# Tuning a Minibinder Against TsaE

The surface covered by this 69-residue minibinder combined exposed strands, a hydrophobic patch and several acidic side chains on neighboring helices and loops. It belonged to TsaE, a tRNA threonylcarbamoyladenosine biosynthesis protein from Spirochaetota.

Target sequence: MNLLSLSSKHTIKIGTMLGTFLQQGDVLALEGTLASGKTTFTKGIAQSLNIEEPITSPTFTLISEYYGKYTLYHMDVYRLDSVEDFLNLGVEEMLYGTGICIIEWSDKVKEALPPSTIHITLEIPENTDHRIITIKNWPYGEIVI

Starting binder: MTKEQIKLFNKKYRAIRKYIQKNRNPKTKENLKELYALLYEYYLASKGKVDYEEVMKKLKELQKKVMGV

Modelled complex:
């Protein structure tokens, strides 16, 4: 499924809309270059969960935890070297728990993620404020935006 | 890092995290940020970049601040 975002506000709106379908235990794996909108998209998801705190990427804490309709675990694995490093942090309780996990820079750790993981790639078309949002393994049926 | 060091850190880290989650208050955001910063320091200790005993000392200090033990 491919979605076009026209701006950062539109990326947030898409994240909020997709977030309304999420259920306890869902894991979202985010990929994209720096400034592709991974954290902006995560802000949209957080809004759908009624999370009022500002969302920032946890690059130097690895994990941020937020409370709303569901617990949100926002992870950034950019600074980790391997899948083994990720697993050694004891993240399985979160991945297989009752919260929502959003993992930025997830390519490095994709083999440790549940098979049901929803994969989201954000791409910047050359020289635009637009984003192409590609969603794989989406279990909630066709979405009309 | 040894198997014993890994087990001790994980047990204490998990206990503190569960306590914070169960006992939410105006300091919850700050305490979680500190806990997860120690998780990153633990990762650095696993790479030999920081001293494991210093990370464990800070984790015990956080436990006392948050849980009173």
């Amino acid at each position: 499924m491919n979605l076009l975002s026209l701006s950062s506000k539109h990326t947030i709106k898409i994240g909020t809309m997709l977030g309304t379908f999420l259920q306890q235990g869902d894991v979202l794996a985010l990929e994209g270059t720096l400034a592709s909108g991974k954290t902006t998209f995560t802000k949209g998801i957080a809004q759908s969960l009624n999370i009022e705190e500002p969302i920032t990427s946890p690059t130097f804490t690895l994990i941020s935890e937020y409370y709303g309709k569901y617990t949100l675990y926002h992870m950034d694995v950019y600074r980790l070297d391997s899948v083994e490093d990720f697993l050694n942090l004891g993240v399985e309780e979160m991945l297989y728990g009752t919260g929502i996990c959003i993992i930025e820079w997830s390519d490095k750790v994709k083999e440790a993620l549940p098979p049901s993981t929803i994969h989201i790639t954000l791409e910047i078309p050359e020289n635009t404020d637009h984003r192409i949002i590609t969603i794989k393994n989406w279990p909630y049926g066709e979405i009309v935006i | 890092m040894t198997k014993e060091q890994i087990k001790l850190f994980n047990k204490k880290y998990r206990a503190i995290r569960k306590y914070i989650q169960k006992n939410r208050n105006p300091k919850t955001k700050e305490n979680l940020k500190e806990l997860y910063a120690l998780l990153y320091e633990y990762y650095l200790a696993s790479k030999g970049k920081v001293d494991y005993e210093e990370v464990m000392k800070k984790l015990k200090e956080l436990q006392k601040k948050v849980m009173g033990v």

All structures and binding effects described here were predicted by a model, and none was measured experimentally. Each design was made from, and compared with, the best so far, called the baseline. Mutations were always in the binder.

## Design 1: Positions 30 and 32

The first design put lysine in place of Glu30 and methionine in place of Leu32, both in helix 2. Glu30 had no stable partner on the target, while Leu32 rested against target Glu65 and Tyr67. The pair scored below the baseline. Lys30 made no lasting contact, and Met32 kept Glu65 but lost Tyr67.

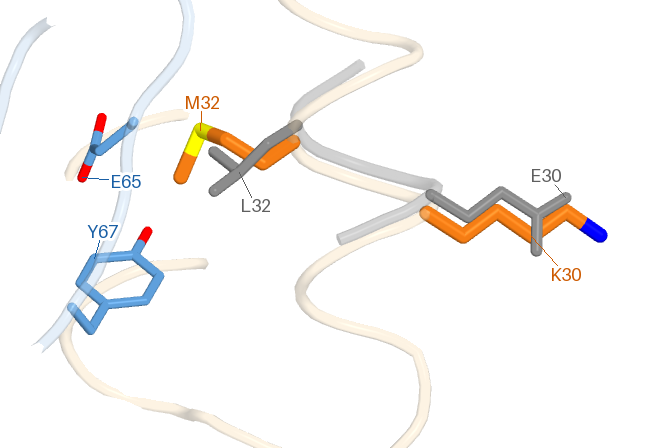
Methionine in place of Leu32 and lysine in place of Glu30, with old side chains gray, new ones orange, and target Glu65 and Tyr67 blue. These views use one predicted model apiece and draw its polar contacts as dashes; some don't hold up in repeat predictions, and the text doesn't count them.

## Design 2: Position 32

Methionine in place of Leu32, beside target Glu65 and Tyr67, was next tried alone. It scored far below the baseline. Met32 again missed Tyr67, although binder Thr28 now reached it. Branched leucine probably fitted better than flexible methionine. The contacts did not explain why the drop was smaller with Lys30 present.

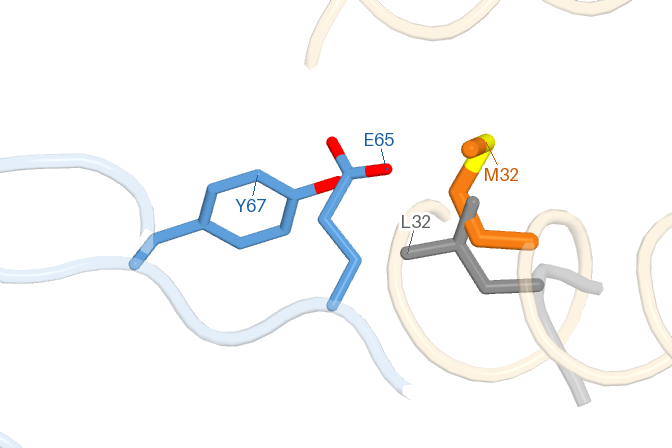
Methionine in place of Leu32, with target Glu65 and Tyr67.

## Design 3: Position 36

Arginine went in place of Tyr36, a helix 2 residue that lay against target Thr61, Ile63 and Met94 and hydrogen-bonded to Glu65. The design scored far below the baseline and could not be placed reliably on the target. Arginine can pair with glutamate, but its charge probably suited the hydrophobic neighbors poorly.

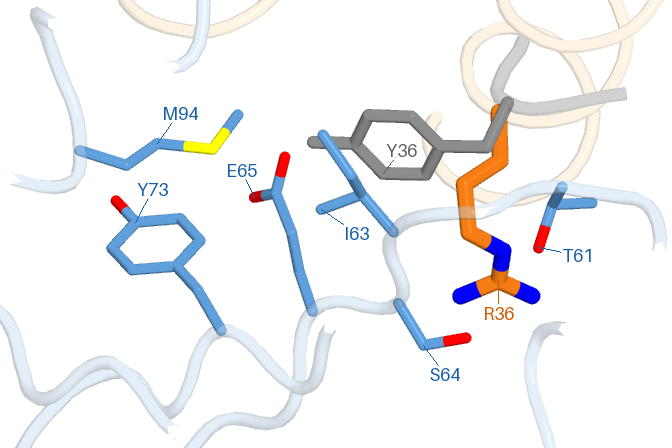
Arginine in place of Tyr36, with target Thr61, Ile63, Glu65 and Met94.

## Design 4: Position 14

In helix 1, Arg14 formed a salt bridge with target Glu93. With glutamine in its place, the binder scored far below the baseline, and its docking became uncertain. A shorter, neutral side chain presumably could not replace the charge pairing.

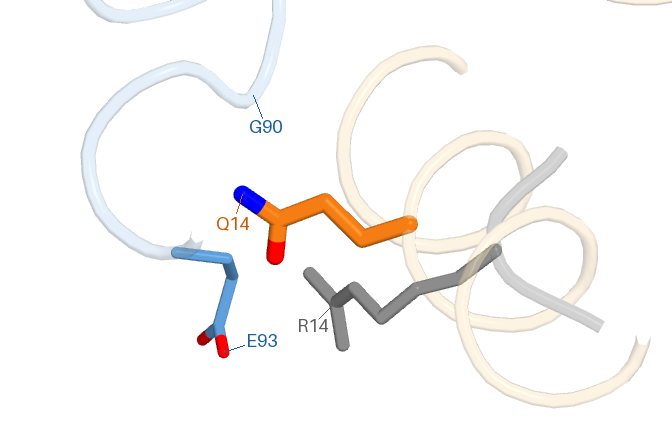
Glutamine in place of Arg14, with target Gly90 and Glu93.

## Design 5: Positions 32 and 39

This design combined methionine in place of Leu32 with phenylalanine in place of Leu39. On the target, Leu32 touched Glu65 and Tyr67, and Leu39 touched Leu89. The result scored far below the baseline, with no dependable binding geometry. Since Met32 alone had caused a large drop, the effect of phenylalanine remained unknown.

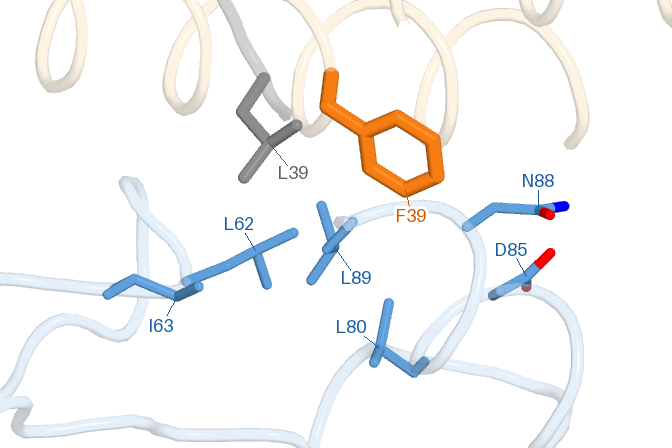
Phenylalanine in place of Leu39, with target Leu62, Ile63, Leu80 and Leu89.

## Design 6: Position 42

Phenylalanine in place of Tyr42 removed a hydroxyl from a helix 2 residue that only grazed target Asn88. The mutation scored below the baseline. Phe42 brushed target Asn88 and Leu89, binder Asn10 gained a hydrogen bond to the Asn88 backbone, and binder Tyr36 settled against target Glu65. These gains left the decline unexplained.

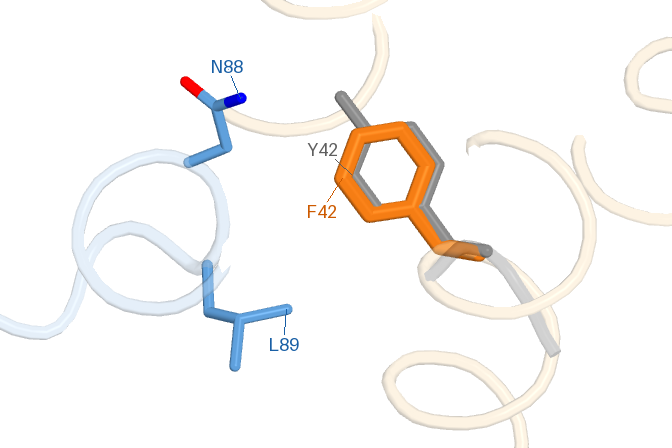
Phenylalanine in place of Tyr42, with target Asn88 and Leu89.

## Design 7: Positions 15 and 51

Lysine went in place of Ala15 in helix 1, and serine in place of Asp51 in a loop. Neither original residue had a steady target contact. The design scored above the baseline, and both mutations were carried forward.

The new residues also stayed off the interface, but contacts shifted elsewhere. Binder Arg17 gained a hydrogen bond to target Tyr73, Lys18 a salt bridge to target Glu93, and Gln21 packing against target Tyr67. Binder Tyr43 lost its hydrogen bond to the backbone of target Asp81. A more positive net charge may have suited this acidic surface, though neither mutation could be credited alone.

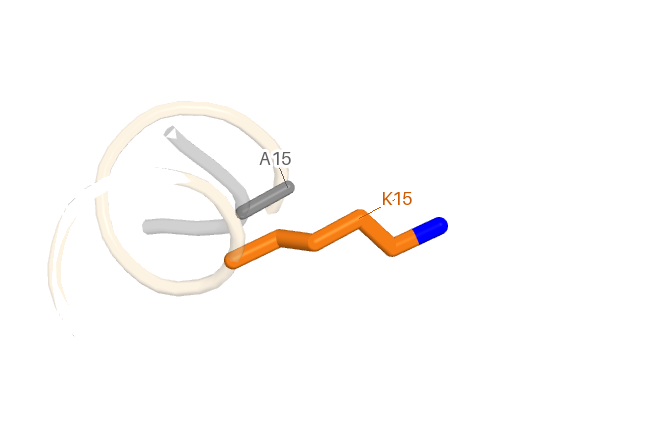
Lysine in place of Ala15, with no target residue near enough to be drawn.

## Design 8: Position 42

In the new baseline, Tyr42 hydrogen-bonded to the backbone of target Asn88 and leaned on Leu89. Serine in its place scored below that baseline. Ser42 held no steady contact, and binder Leu39 lost target Ile63, although binder Ile6 met Asn88. Serine's hydroxyl probably sat on too short a side chain to reach the target.

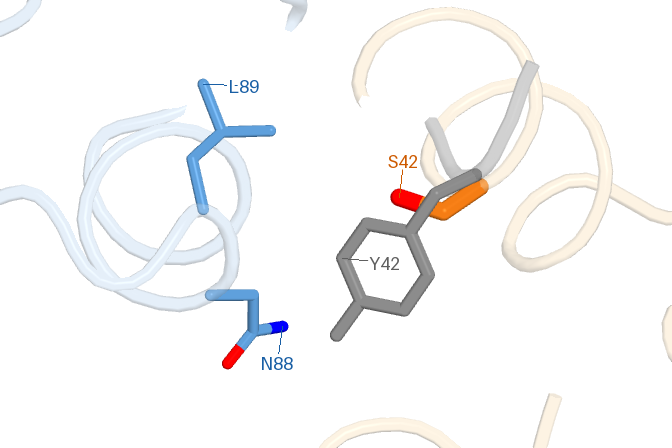
Serine in place of Tyr42, with target Asn88 and Leu89.

## Design 9: Positions 39 and 42

Alanine in place of Leu39 was paired with arginine in place of Tyr42. The leucine had covered target Ile63 and Leu89, and the tyrosine had engaged Asn88 and Leu89. This combination scored far below the baseline and gave no trustworthy complex. Lost hydrophobic packing around Leu89 was a plausible cause, to which either mutation could have contributed.

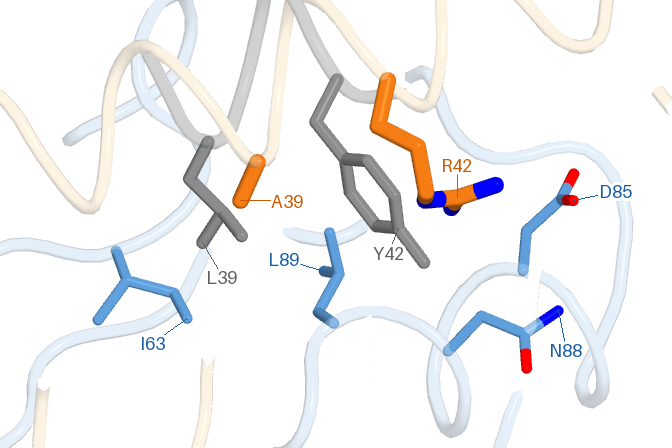
Arginine in place of Tyr42 and alanine in place of Leu39, with target Ile63, Asp85, Asn88 and Leu89.

## Design 10: Positions 21 and 40

Here arginine stood in place of Gln21, and aspartate in place of Tyr40. From helix 1, Gln21 had hydrogen-bonded to target Glu65 and Tyr73 and lain against Glu65 and Tyr67. From helix 2, Tyr40 had touched target Leu62. The design scored far below the baseline, its position on the target unresolved. Arginine may have disrupted the hydrogen bonds, or aspartate may have been unwelcome beside leucine.

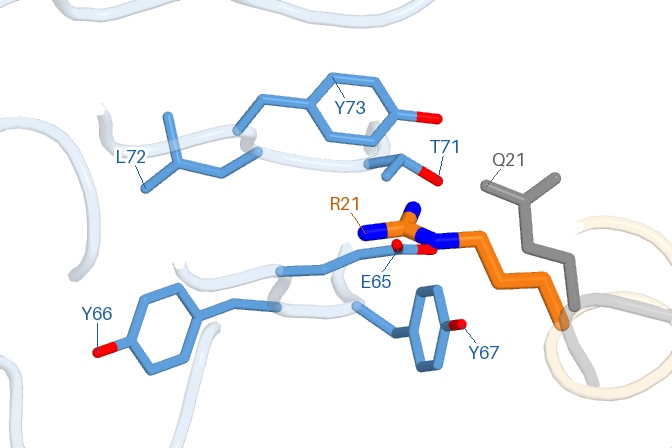
Arginine in place of Gln21, overlaid on the earlier design's pose, with target Glu65, Tyr67 and Tyr73.

## Design 11: Positions 43 and 47

Farther along helix 2, glutamine went in place of Tyr43 and alanine in place of Lys47. Tyr43 had hydrogen-bonded to the backbone of target Arg79 and rested on Leu80 and Asp85, while Lys47 formed salt bridges with target Asp81 and Asp85. Together the mutations scored far below the baseline, and no reliable arrangement emerged. Losing the ring, the charge or both probably loosened this end of the modelled interface.

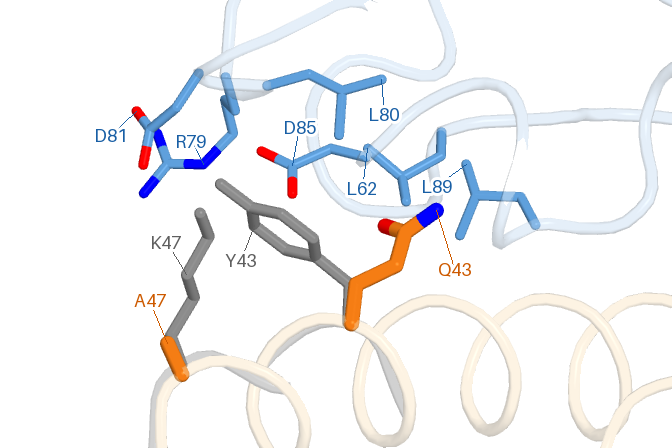
Glutamine in place of Tyr43 and alanine in place of Lys47, overlaid on the earlier design's pose, with target Arg79, Leu80, Asp81 and Asp85.

## Design 12: Position 36

Isoleucine was tried in place of Tyr36, which now contacted target Ile63, Glu65 and Met94 and still hydrogen-bonded to Glu65. It scored far below the baseline, without a convincing placement. Together with the arginine result, this suggested that the site favored tyrosine's combination of a flat ring and a polar tip.

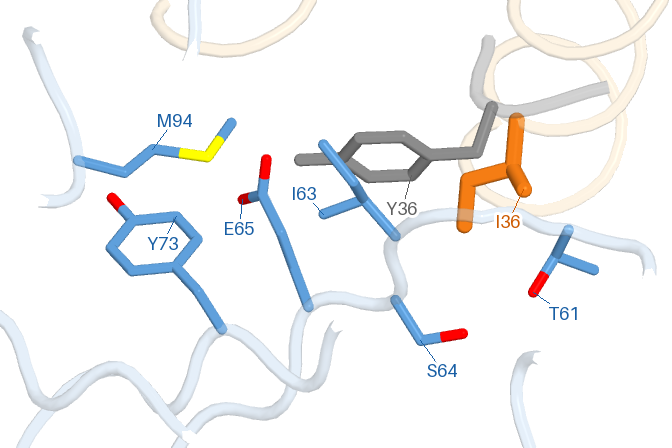
Isoleucine in place of Tyr36, with target Ile63, Glu65 and Met94.

## Design 13: Position 42

Phenylalanine in place of Tyr42 returned, now in a baseline where the tyrosine bonded to the backbone of target Asn88 and touched Leu89. This time it scored far below the baseline, and the binding mode was uncertain. The hydroxyl may have mattered more once it had a hydrogen-bond partner.

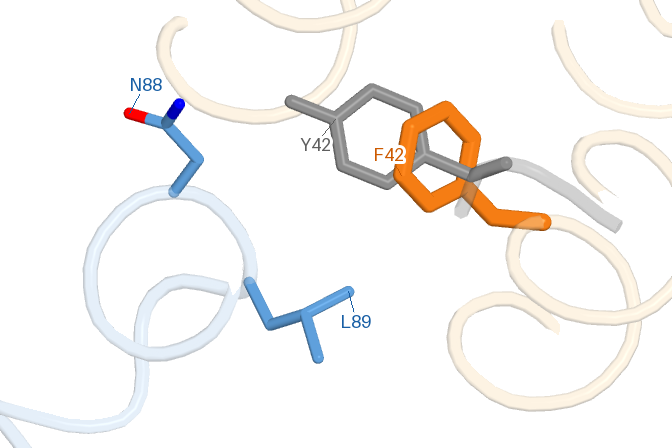
Phenylalanine in place of Tyr42, with target Asn88 and Leu89.

## Design 14: Positions 21 and 29

Phenylalanine in place of Gln21 came with tyrosine in place of Lys29. Gln21 had engaged target Glu65, Tyr67 and Tyr73, and Lys29, in helix 2, had formed a salt bridge with target Glu53. The variant scored far below the baseline and could not be docked with confidence. Loss of the amide's hydrogen bonds or of the charge pair could each have been responsible.

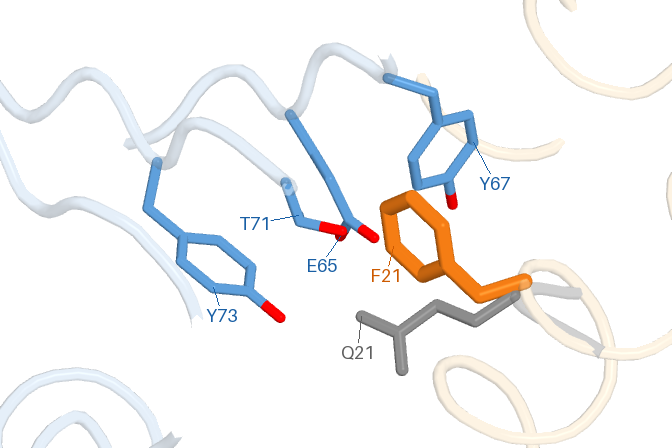
Phenylalanine in place of Gln21, overlaid on the earlier design's pose, with target Glu65, Tyr67 and Tyr73.

## Design 15: Positions 24 and 42

Lysine went in place of Arg24, a loop residue lying against target Tyr67, and leucine in place of Tyr42, the partner of target Asn88 and Leu89. The design scored far below the baseline.

Lys24 kept the Tyr67 contact, but Leu42 only skimmed Asn88. Binder Arg17 lost its bond to target Tyr73, Gln21 its packing against target Tyr67, and Tyr36 its packing against target Glu65. New contacts joined binder Ile6, Tyr36 and Tyr43 to target Asn88, Thr61 and Asp81, respectively. Earlier results at position 42 made leucine the likelier cause, although it was not tested alone.

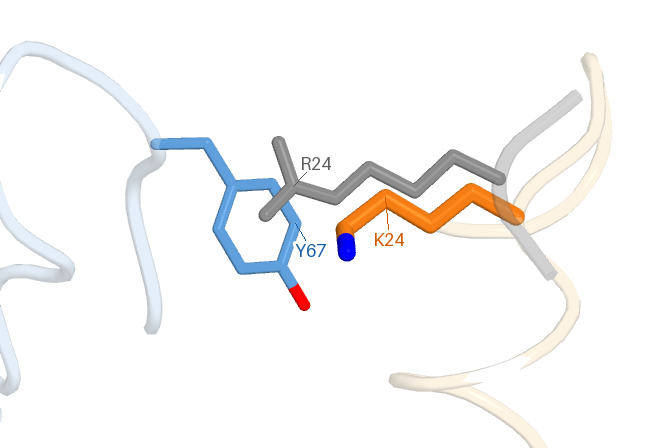
Lysine in place of Arg24, with target Tyr67.

## Design 16: Position 13

Phenylalanine went in place of Tyr13, a helix 1 residue in faint contact with target Leu89 and Met94. This mutation scored above the baseline and was kept. Phe13 had no persistent target partner, so the contacts did not account for the gain.

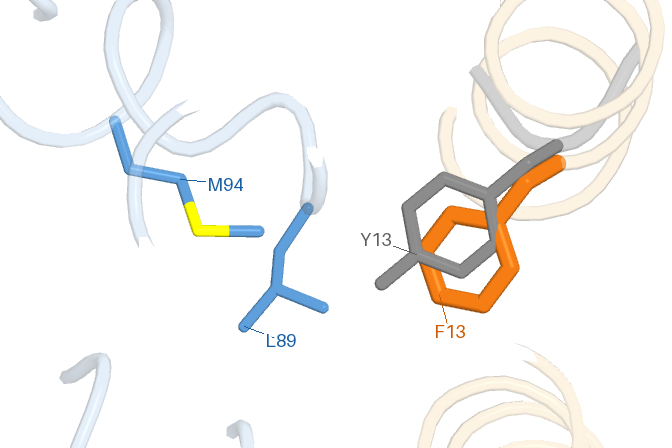
Phenylalanine in place of Tyr13, with target Leu89 and Met94.

## The resulting binder

Design 16, carrying Phe13, Lys15 and Ser51, was the best overall. It scored far above the start, and its interface was predicted with confidence.

Final binder: MTKEQIKLFNKKFRKIRKYIQKNRNPKTKENLKELYALLYEYYLASKGKVSYEEVMKKLKELQKKVMGV

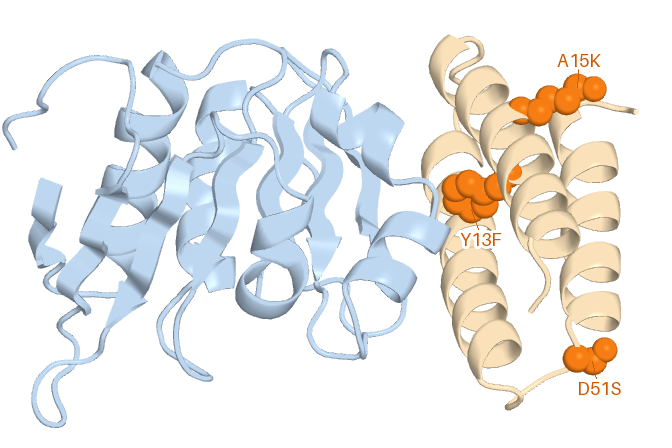
The final complex, with the target pale blue, the binder pale orange, and side chains that differ from the start as orange spheres.

## What this target wanted

The predictions favored positive side chains facing the target's acids: binder Arg14, Arg17 and Lys18 around Glu93, and binder Lys47 beside Asp81 and Asp85. They also favored keeping the amide of binder Gln21 at target Glu65 and Tyr73, although Gln21 and Lys47 were changed only alongside other residues.

Helix 2 supplied most of the modelled packing, through leucines at 32 and 39 and tyrosines at 36, 40, 42 and 43. Single mutations supported Leu32, Tyr36 and Tyr42 most directly, with both tyrosines apparently needing ring and hydroxyl together.

The predictions argued against neutral glutamine at 14, methionine at 32, and every replacement tried at 36 and 42. They favored preserving the contact residues and adjusting positions outside the direct interface, with phenylalanine at 13 and the pairing of lysine at 15 with serine at 51.